Scientist: A tyrosine juts from a helix of our target, a penicillin-binding protein activator from Gammaproteobacteria, and two helices of an 88-residue minibinder meet around it.

The target is: TQDQDLNGIRFCETPWMLNPSDPTRQQVAAQWPQANGSMGRLYAMGVDAYRLAPRLRELKAVPSLQIDGLTGTLSLNPTQRIERQLQWAEFRNGQVQPLGTSSF

The starting binder is: SGDLKDAARDAIHDAIDNVKDDDLKDELKDMVDDAFDSLDDDAPEMAVKPLFIMLFGYLFAHMQAHGEPIEAFMAEMQDSFEELGFAN

Structure prediction before any mutation:
Amino acid sequence: TQDQDLNGIRFCETPWMLNPSDPTRQQVAAQWPQANGSMGRLYAMGVDAYRLAPRLRELKAVPSLQIDGLTGTLSLNPTQRIERQLQWAEFRNGQVQPLGTSSF
Amino acid sequence: SGDLKDAARDAIHDAIDNVKDDDLKDELKDMVDDAFDSLDDDAPEMAVKPLFIMLFGYLFAHMQAHGEPIEAFMAEMQDSFEELGFAN
């Protein structure tokens, strides 16, 4: 009863978790293997924070600017908060299949 | 070296001083202290750097959830990340 009941389930997830072959993810995981597990999302959030810091001024100046981050497509919303568009995915044949992007 | 853990914790505390709500500021500093208490006093960069990165992301998100301005905090965390040698 372990794995086969997941087929067809749809969910939102970070690019970090959906792209195990990403070169950045592979480089981090070589140094911190836990990056492939649940700690990986939190780590990816921190990397995105670091990348956003020098670009906050650009994001304020160009409201339509979006940045591809490890935790999603990142933008600054009208209330001055960083917003993430996650990717939709589903299980098919026991495998995760990306579907597209979403916001929450 | 034992200085890295303390330097990283101090840097995050300094960045949290940008939080305007005094109760939130105290809460975040306590949480950071609890997180660093899980490391040995002489924890190496390999342990300190990932914790610093994870706290950067967590604190950023938490401050946004409470309506705190993030610009000065983000800039100070970025500067500290580089000063601590974590950018390599």
């Amino acid at each position: 009863t372990q794995d086969q009941d997941l087929n067809g389930i749809r969910f939102c997830e970070t690019p970090w978790m959906l792209n195990p072959s990403d070169p950045t993810r592979q480089q981090v995981a070589a140094q911190w293997p836990q990056a492939n597990g649940s700690m990986g999302r939190l780590y990816a959030m921190g990397v995105d924070a670091y990348r956003l810091a020098p670009r906050l001024r650009e994001l304020k100046a160009v409201p339509s600017l979006q940045i591809d981050g490890l935790t999603g497509t990142l933008s600054l919303n009208p209330t001055q908060r960083i917003e993430r568009q996650l990717q939709w995915a589903e299980f098919r044949n026991g495998q995760v299949q990306p579907l597209g992007t979403s916001s929450f | 070296s034992g200085d890295l853990k303390d330097a990283a914790r101090d840097a995050i505390h300094d960045a949290i001083d940008n939080v305007k709500d005094d109760d939130l500021k105290d809460e975040l500093k306590d949480m950071v202290d609890d997180a660093f208490d899980s490391l040995d006093d002489d924890a190496p960069e390999m342990a300190v750097k990932p914790l610093f990165i994870m706290l950067f992301g967590y604190l950023f998100a938490h401050m946004q959830a409470h309506g705190e301005p993030i610009e000065a905090f983000m800039a100070e965390m970025q500067d500290s990340f580089e000063e601590l040698g974590f950018a390599n």

What does a verdict on an edit rest on?

Colleague: Every structure and outcome here is computed, so a verdict describes how good the predicted interface looks, with no experiment behind it. That tyrosine is target Y50, flanked by binder helices 3 and 4. Each round edits the incumbent, the best binder so far, and is judged against it.

Scientist: The first round is M46L, in helix 3, where the methionine grazes target W32. What happens?

Colleague: Predicted binding is about the same, so the incumbent stays. The leucine brushes target Q31 instead, and probably neither side chain buries enough surface to matter.

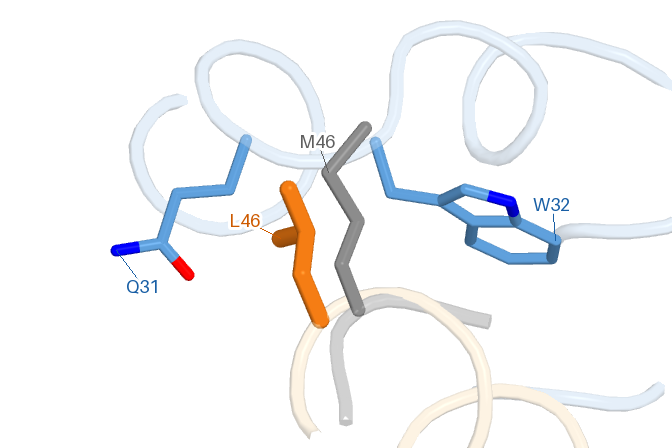
M46L beside target Q31 and W32, with the old side chain gray, the new one orange and target residues blue. In every panel, a dashed line is a polar contact in that particular model; a bond that most other predictions lack is treated as absent in the text.

Scientist: In helix 4, binder Q78 rests on target Y50, A53 and P54. What about Q78H?

Colleague: It is predicted to bind more tightly and becomes the incumbent. Histidine keeps the same partners, but its flat ring may fit the tyrosine and proline better than a flexible amide.

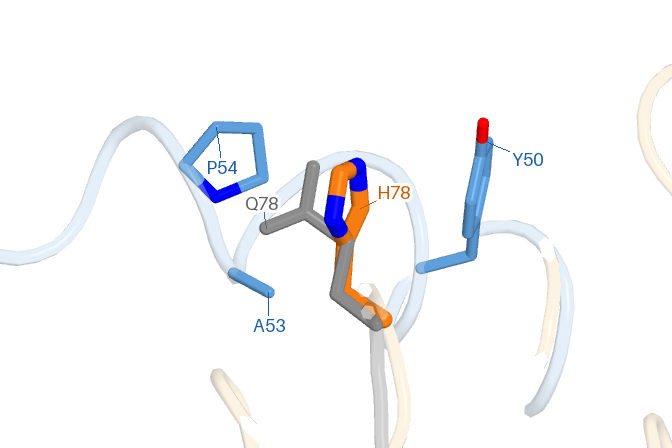
Q78H with target Y50, A53 and P54.

Scientist: F60W and A61K come together. The phenylalanine contacts target A49, L52 and I82, and the alanine just reaches target M45.

Colleague: Expected affinity hardly moves, and neither edit is kept. Tryptophan adds target M45 and D48, lysine leans on target M45, and binder M74 picks up target L52. The extra contacts bring no evident benefit.

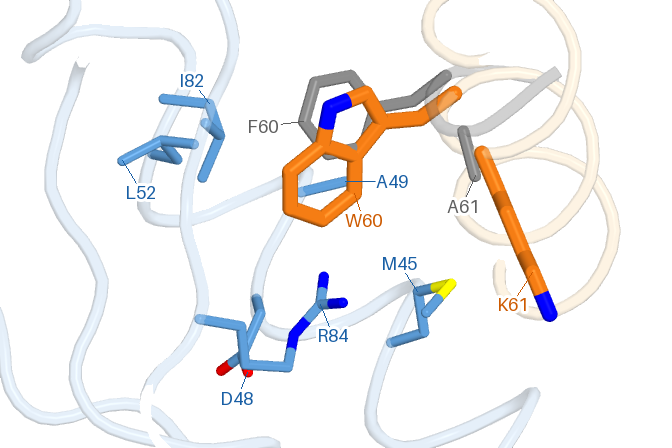
F60W and A61K with target M45, D48, A49, L52, I82 and R84.

Scientist: And Y58F with A75N? The old residues only skim target L42 and A53, respectively.

Colleague: The pair roughly matches the incumbent in silico and is set aside. Both light contacts persist, which suggests that the tyrosine's hydroxyl contributes little.

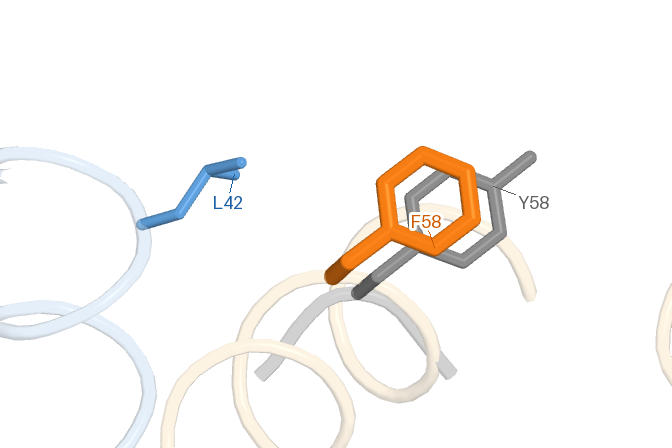
Y58F beside target L42.

Scientist: Binder G57, in helix 3, lightly touches target M45 and G46. How does G57F fare?

Colleague: It is predicted to bind far more weakly, and no reliable binding mode emerges. Glycine probably lets the helices approach closely, leaving no room for a phenyl ring.

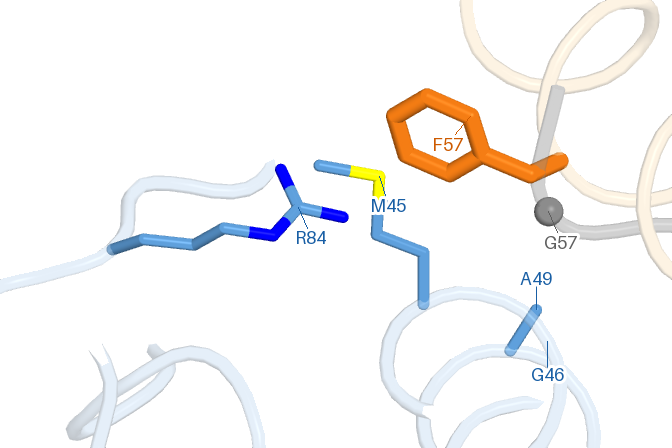
G57F with target M45, G46, A49 and R84.

Scientist: P50R replaces a helix 3 proline lying against target W32 and Y43. What follows?

Colleague: The edit is expected to enhance affinity, and it joins Q78H in the incumbent. Arginine meets the same rings, while binder E82 loses its packing against target Y50. The contacts don't explain the gain, though arginine generally suits both helices and aromatic faces.

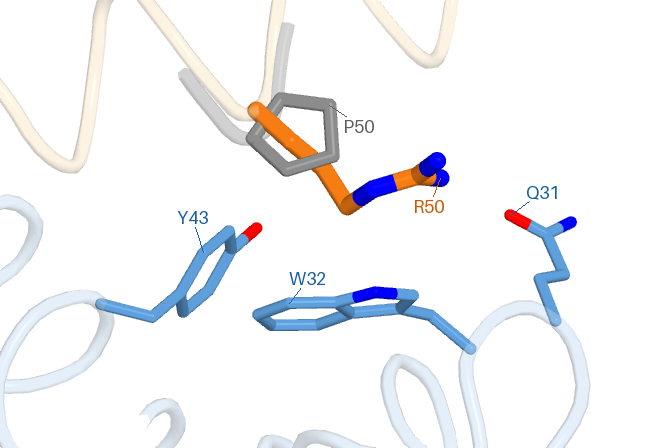
P50R with target Q31, W32 and Y43.

Scientist: What about A65G, where the alanine has only a glancing contact with target R81?

Colleague: That underperforms in silico. The binder docks differently, and the glycine has no consistent partner. Its flexibility may loosen helix 3 next to binder Q64.

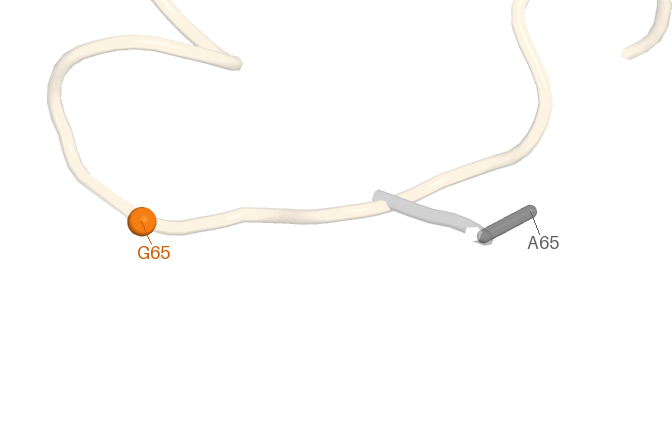
A65G, with the old binder laid onto the new pose and no target residue near enough to draw.

Scientist: Binder I53 sits against target Y43 and G46. What does I53A do?

Colleague: It is predicted to diminish binding. The binder shifts, the alanine meets target L42, and binder Q64 stops packing against target R81. Target G46 has no side chain, so it likely leaves a hollow that a methyl group cannot fill.

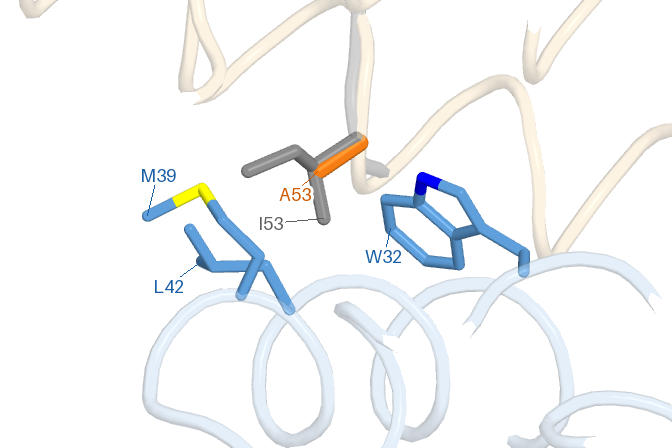
I53A with target W32, M39 and L42, the old binder laid onto the new pose.

Scientist: In helix 4, binder M74 covers target A49, A53 and L56. How about M74L?

Colleague: This variant is predicted to bind worse. Leucine holds target A53 and L56 but loses A49. Elsewhere, binder I53 gains target V47, and binder M54 loses target W32. The branched leucine seems to lack methionine's reach.

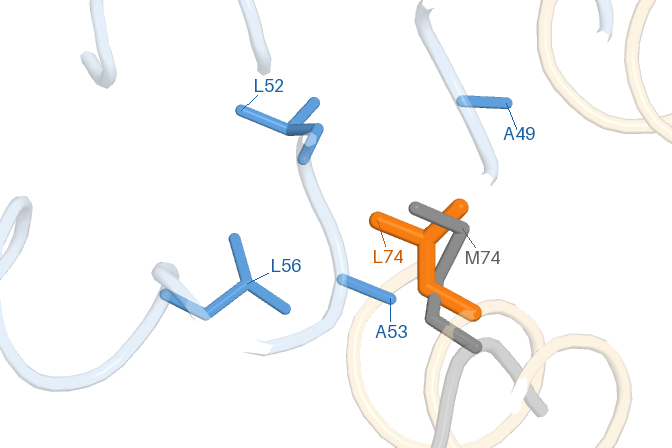
M74L with target A49, L52, A53 and L56.

Scientist: Y58E changes the tyrosine that skims target L42. What is the result?

Colleague: The edit is expected to reduce affinity. Glutamate still skims that leucine, but other contacts rearrange: binder R50 and M54 leave target W32, binder K49 moves onto it, and binder R50 and I53 gain target Q34 and Y50, respectively. Since phenylalanine is tolerated here, an uncharged ring may suit these nonpolar surroundings or support the binder's fold.

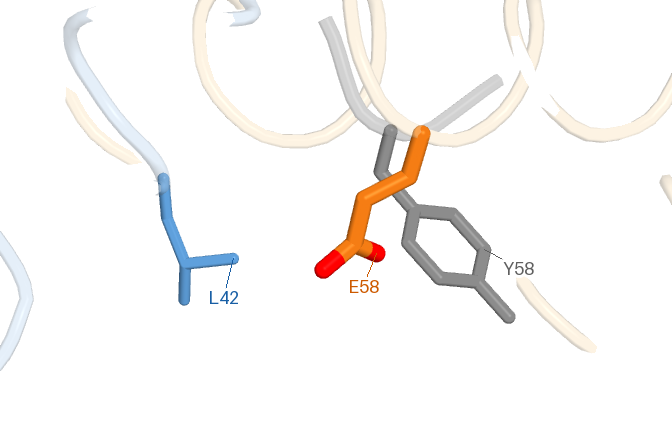
Y58E beside target L42.

Scientist: Now Y58G comes with E71D. Besides the tyrosine's light touch on target L42, the glutamate contacts target L56 and forms a salt bridge with target K60.

Colleague: Together they underperform badly in silico, with no dependable placement of the binder. Glycine could weaken helix 3, and the shorter aspartate could strain the salt bridge, but this round cannot separate the two.

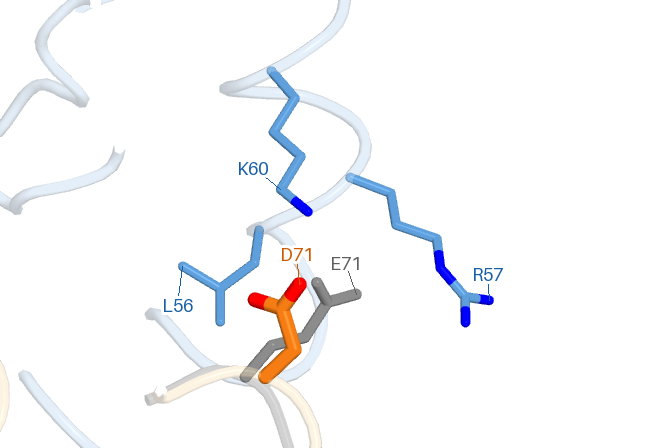
E71D with target L56, R57 and K60, the variant laid onto the earlier design's pose.

Scientist: What does M74P do at the methionine spanning target A49, A53 and L56?

Colleague: It is predicted to bind much worse. The binder adopts another pose, in which the proline makes no lasting target contact. Proline lacks a backbone amide hydrogen, so it probably disturbs helix 4 as well as giving up methionine's reach.

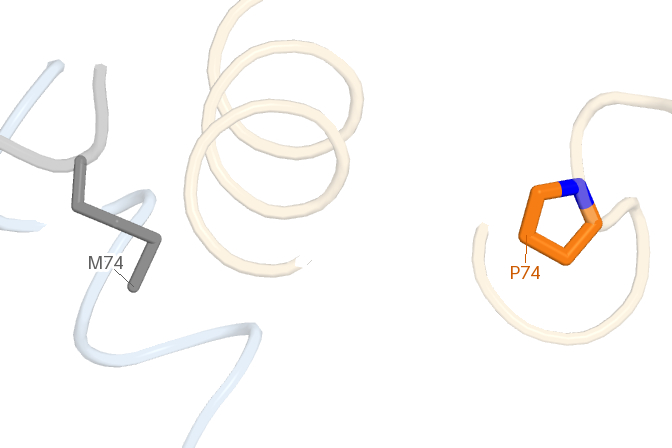
M74P, with the old binder laid onto the new pose and no target residue near enough to draw.

Scientist: Binder Q64 nestles against target R81 and I82, with a backbone hydrogen bond to R81 and a hydrogen bond to the backbone of I82. What about Q64K?

Colleague: That is expected to reduce affinity sharply, and no trustworthy pose is found. Glutamine's amide can both donate and accept hydrogen bonds, whereas lysine's amine only donates, so it may fail to match the target backbone.

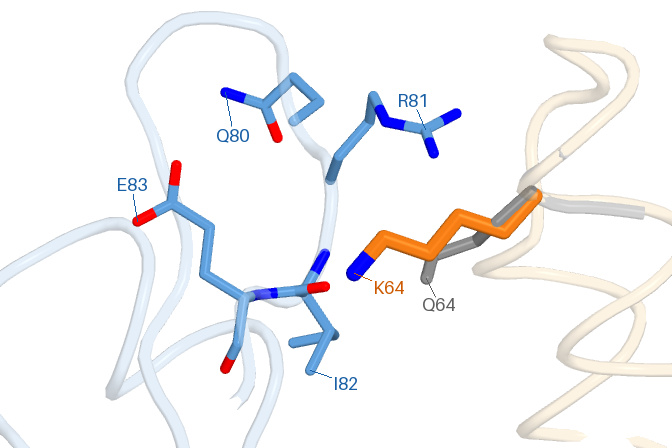
Q64K with target Q80, R81, I82 and E83, the variant laid onto the earlier design's pose.

Scientist: And Q64V, at that same glutamine bonded to target R81 and I82?

Colleague: The design is predicted to bind far more weakly. Valine touches target I82, but the hydrogen bonds vanish and the pose slides. Binder F60 loses target I82, while binder I53, I70 and E71 gain packing with target V47, L56 and K60, respectively. Nonpolar contact apparently cannot replace the amide's bonds.

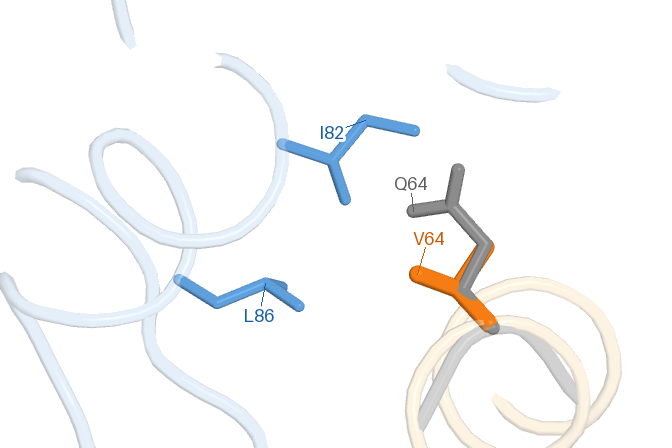
Q64V with target I82 and L86, the old binder laid onto the new pose.

Scientist: This round pairs M46I with R50Y. The methionine now grazes target Q31, and the arginine lies on target W32 and Y43.

Colleague: The combination underperforms the incumbent in silico. Isoleucine still grazes target Q31. The new tyrosine keeps both aromatic partners, adds target V28 and hydrogen bonds to target Q31. Those contacts don't account for the loss, and neither edit can be blamed alone.

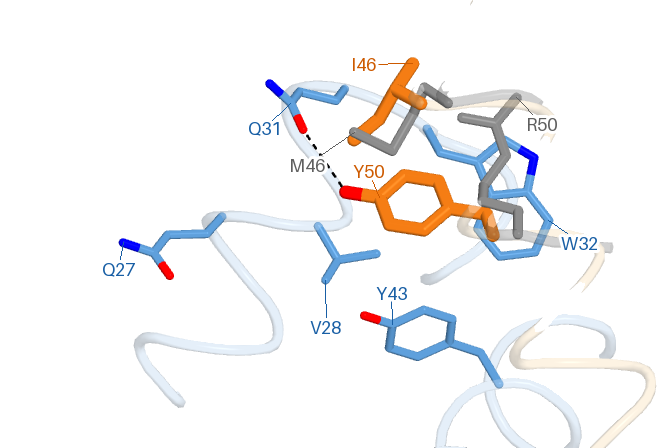
R50Y and M46I with target Q27, V28, Q31, W32 and Y43.

Scientist: How does Q64W fare, replacing the glutamine at target R81 and I82?

Colleague: It is predicted to diminish binding. The binder sits differently, with the tryptophan against target T24 and V28. As with lysine and valine, losing the amide seems to release an anchor that sets the pose.

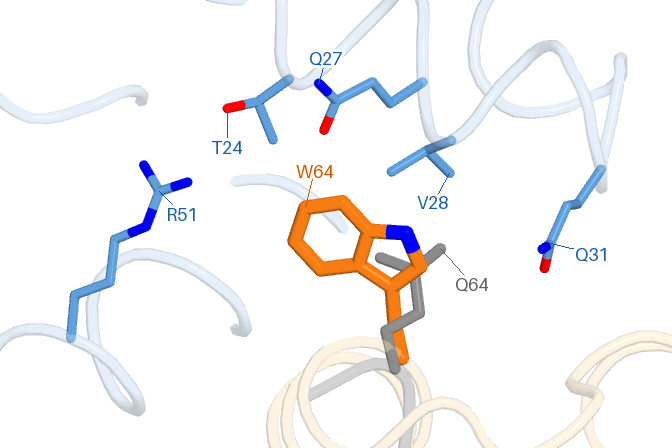
Q64W with target T24, Q27, V28, Q31 and R51, the old binder laid onto the new pose.

Scientist: Binder F56 presses on target A49 and Y50. What happens with F56L?

Colleague: Modelled affinity is essentially unchanged, so the phenylalanine stays. Leucine keeps both partners and adds target G46, suggesting that hydrophobic bulk is enough here without a ring.

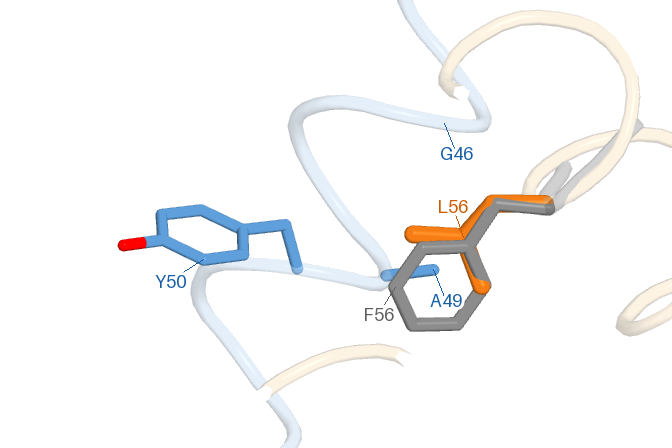
F56L with target G46, A49 and Y50.

Scientist: What about I53Y with H78M? The isoleucine contacts target Y43 and G46, and the histidine contacts target Y50, A53 and P54.

Colleague: The pair is predicted to bind far worse. Tyrosine adds target V47 and Y50, methionine loses target P54, and binder E82 loses its hydrogen bond to target Y50. The new ring may crowd that target tyrosine, or the histidine may be missed, or both.

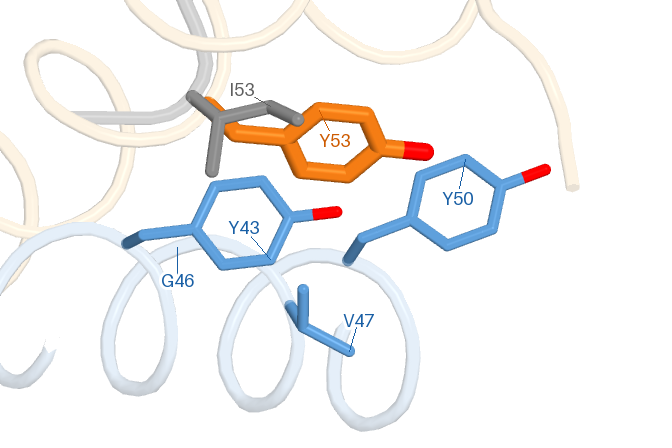
I53Y with target Y43, G46, V47 and Y50.

Scientist: And I53L with M54L? The isoleucine lies on target Y43 and G46, and the methionine on target W32, M39, L42 and Y43.

Colleague: This pair outperforms the incumbent in silico, and both edits are kept. Binder L53 meets target W32, G46 and V47, while binder L54 narrows to target L42 and Y43. The leucines may share this hydrophobic patch more neatly, and leucine favors helices, but neither earns the credit alone.

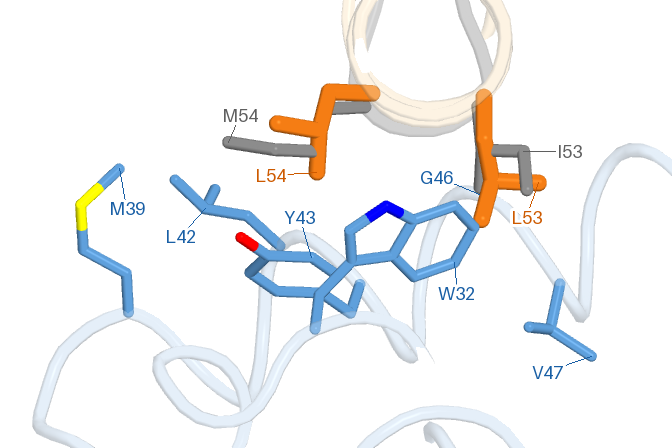
I53L and M54L with target W32, M39, L42, Y43, G46 and V47.

Scientist: Which design is best overall?

Colleague: The one carrying P50R, I53L, M54L and Q78H. It is predicted to bind far more tightly than the start, with a confidently modelled interface.

Its sequence is: SGDLKDAARDAIHDAIDNVKDDDLKDELKDMVDDAFDSLDDDAPEMAVKRLFLLLFGYLFAHMQAHGEPIEAFMAEMHDSFEELGFAN

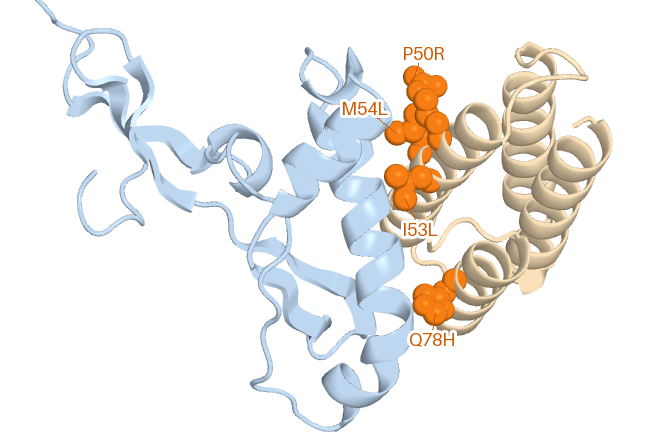
The whole final complex, with the target pale blue, the binder pale orange and side chains that differ from the start as orange spheres.

Scientist: So what does this target want from a binder?

Colleague: The predictions favor a close-fitting hydrophobic face with polar anchors around it. On binder helix 3, that means leucines at 53 and 54 over the patch around target Y43 and G46, phenylalanine or leucine at 56, and an aromatic residue at 60 against target A49, L52 and I82. Toward one end, binder R50 lies on target W32 and Y43 and hydrogen bonds to the latter, while binder M46 and K49 engage target Q31 and W32. At the other, binder Q64 bonds to the target strand at R81 and I82, and it outperforms every replacement tried in silico.

On binder helix 4, they favor a long, flexible methionine at 74 and histidine at 78. Binder H78, F81 and E82 gather around target Y50, and binder E71 pairs with target K60.

They disfavor bulk at binder position 57, alanine at 53, glutamate at 58, glycine at 65, and leucine or proline at 74. Larger side chains that merely add contacts are no guarantee of better predicted binding.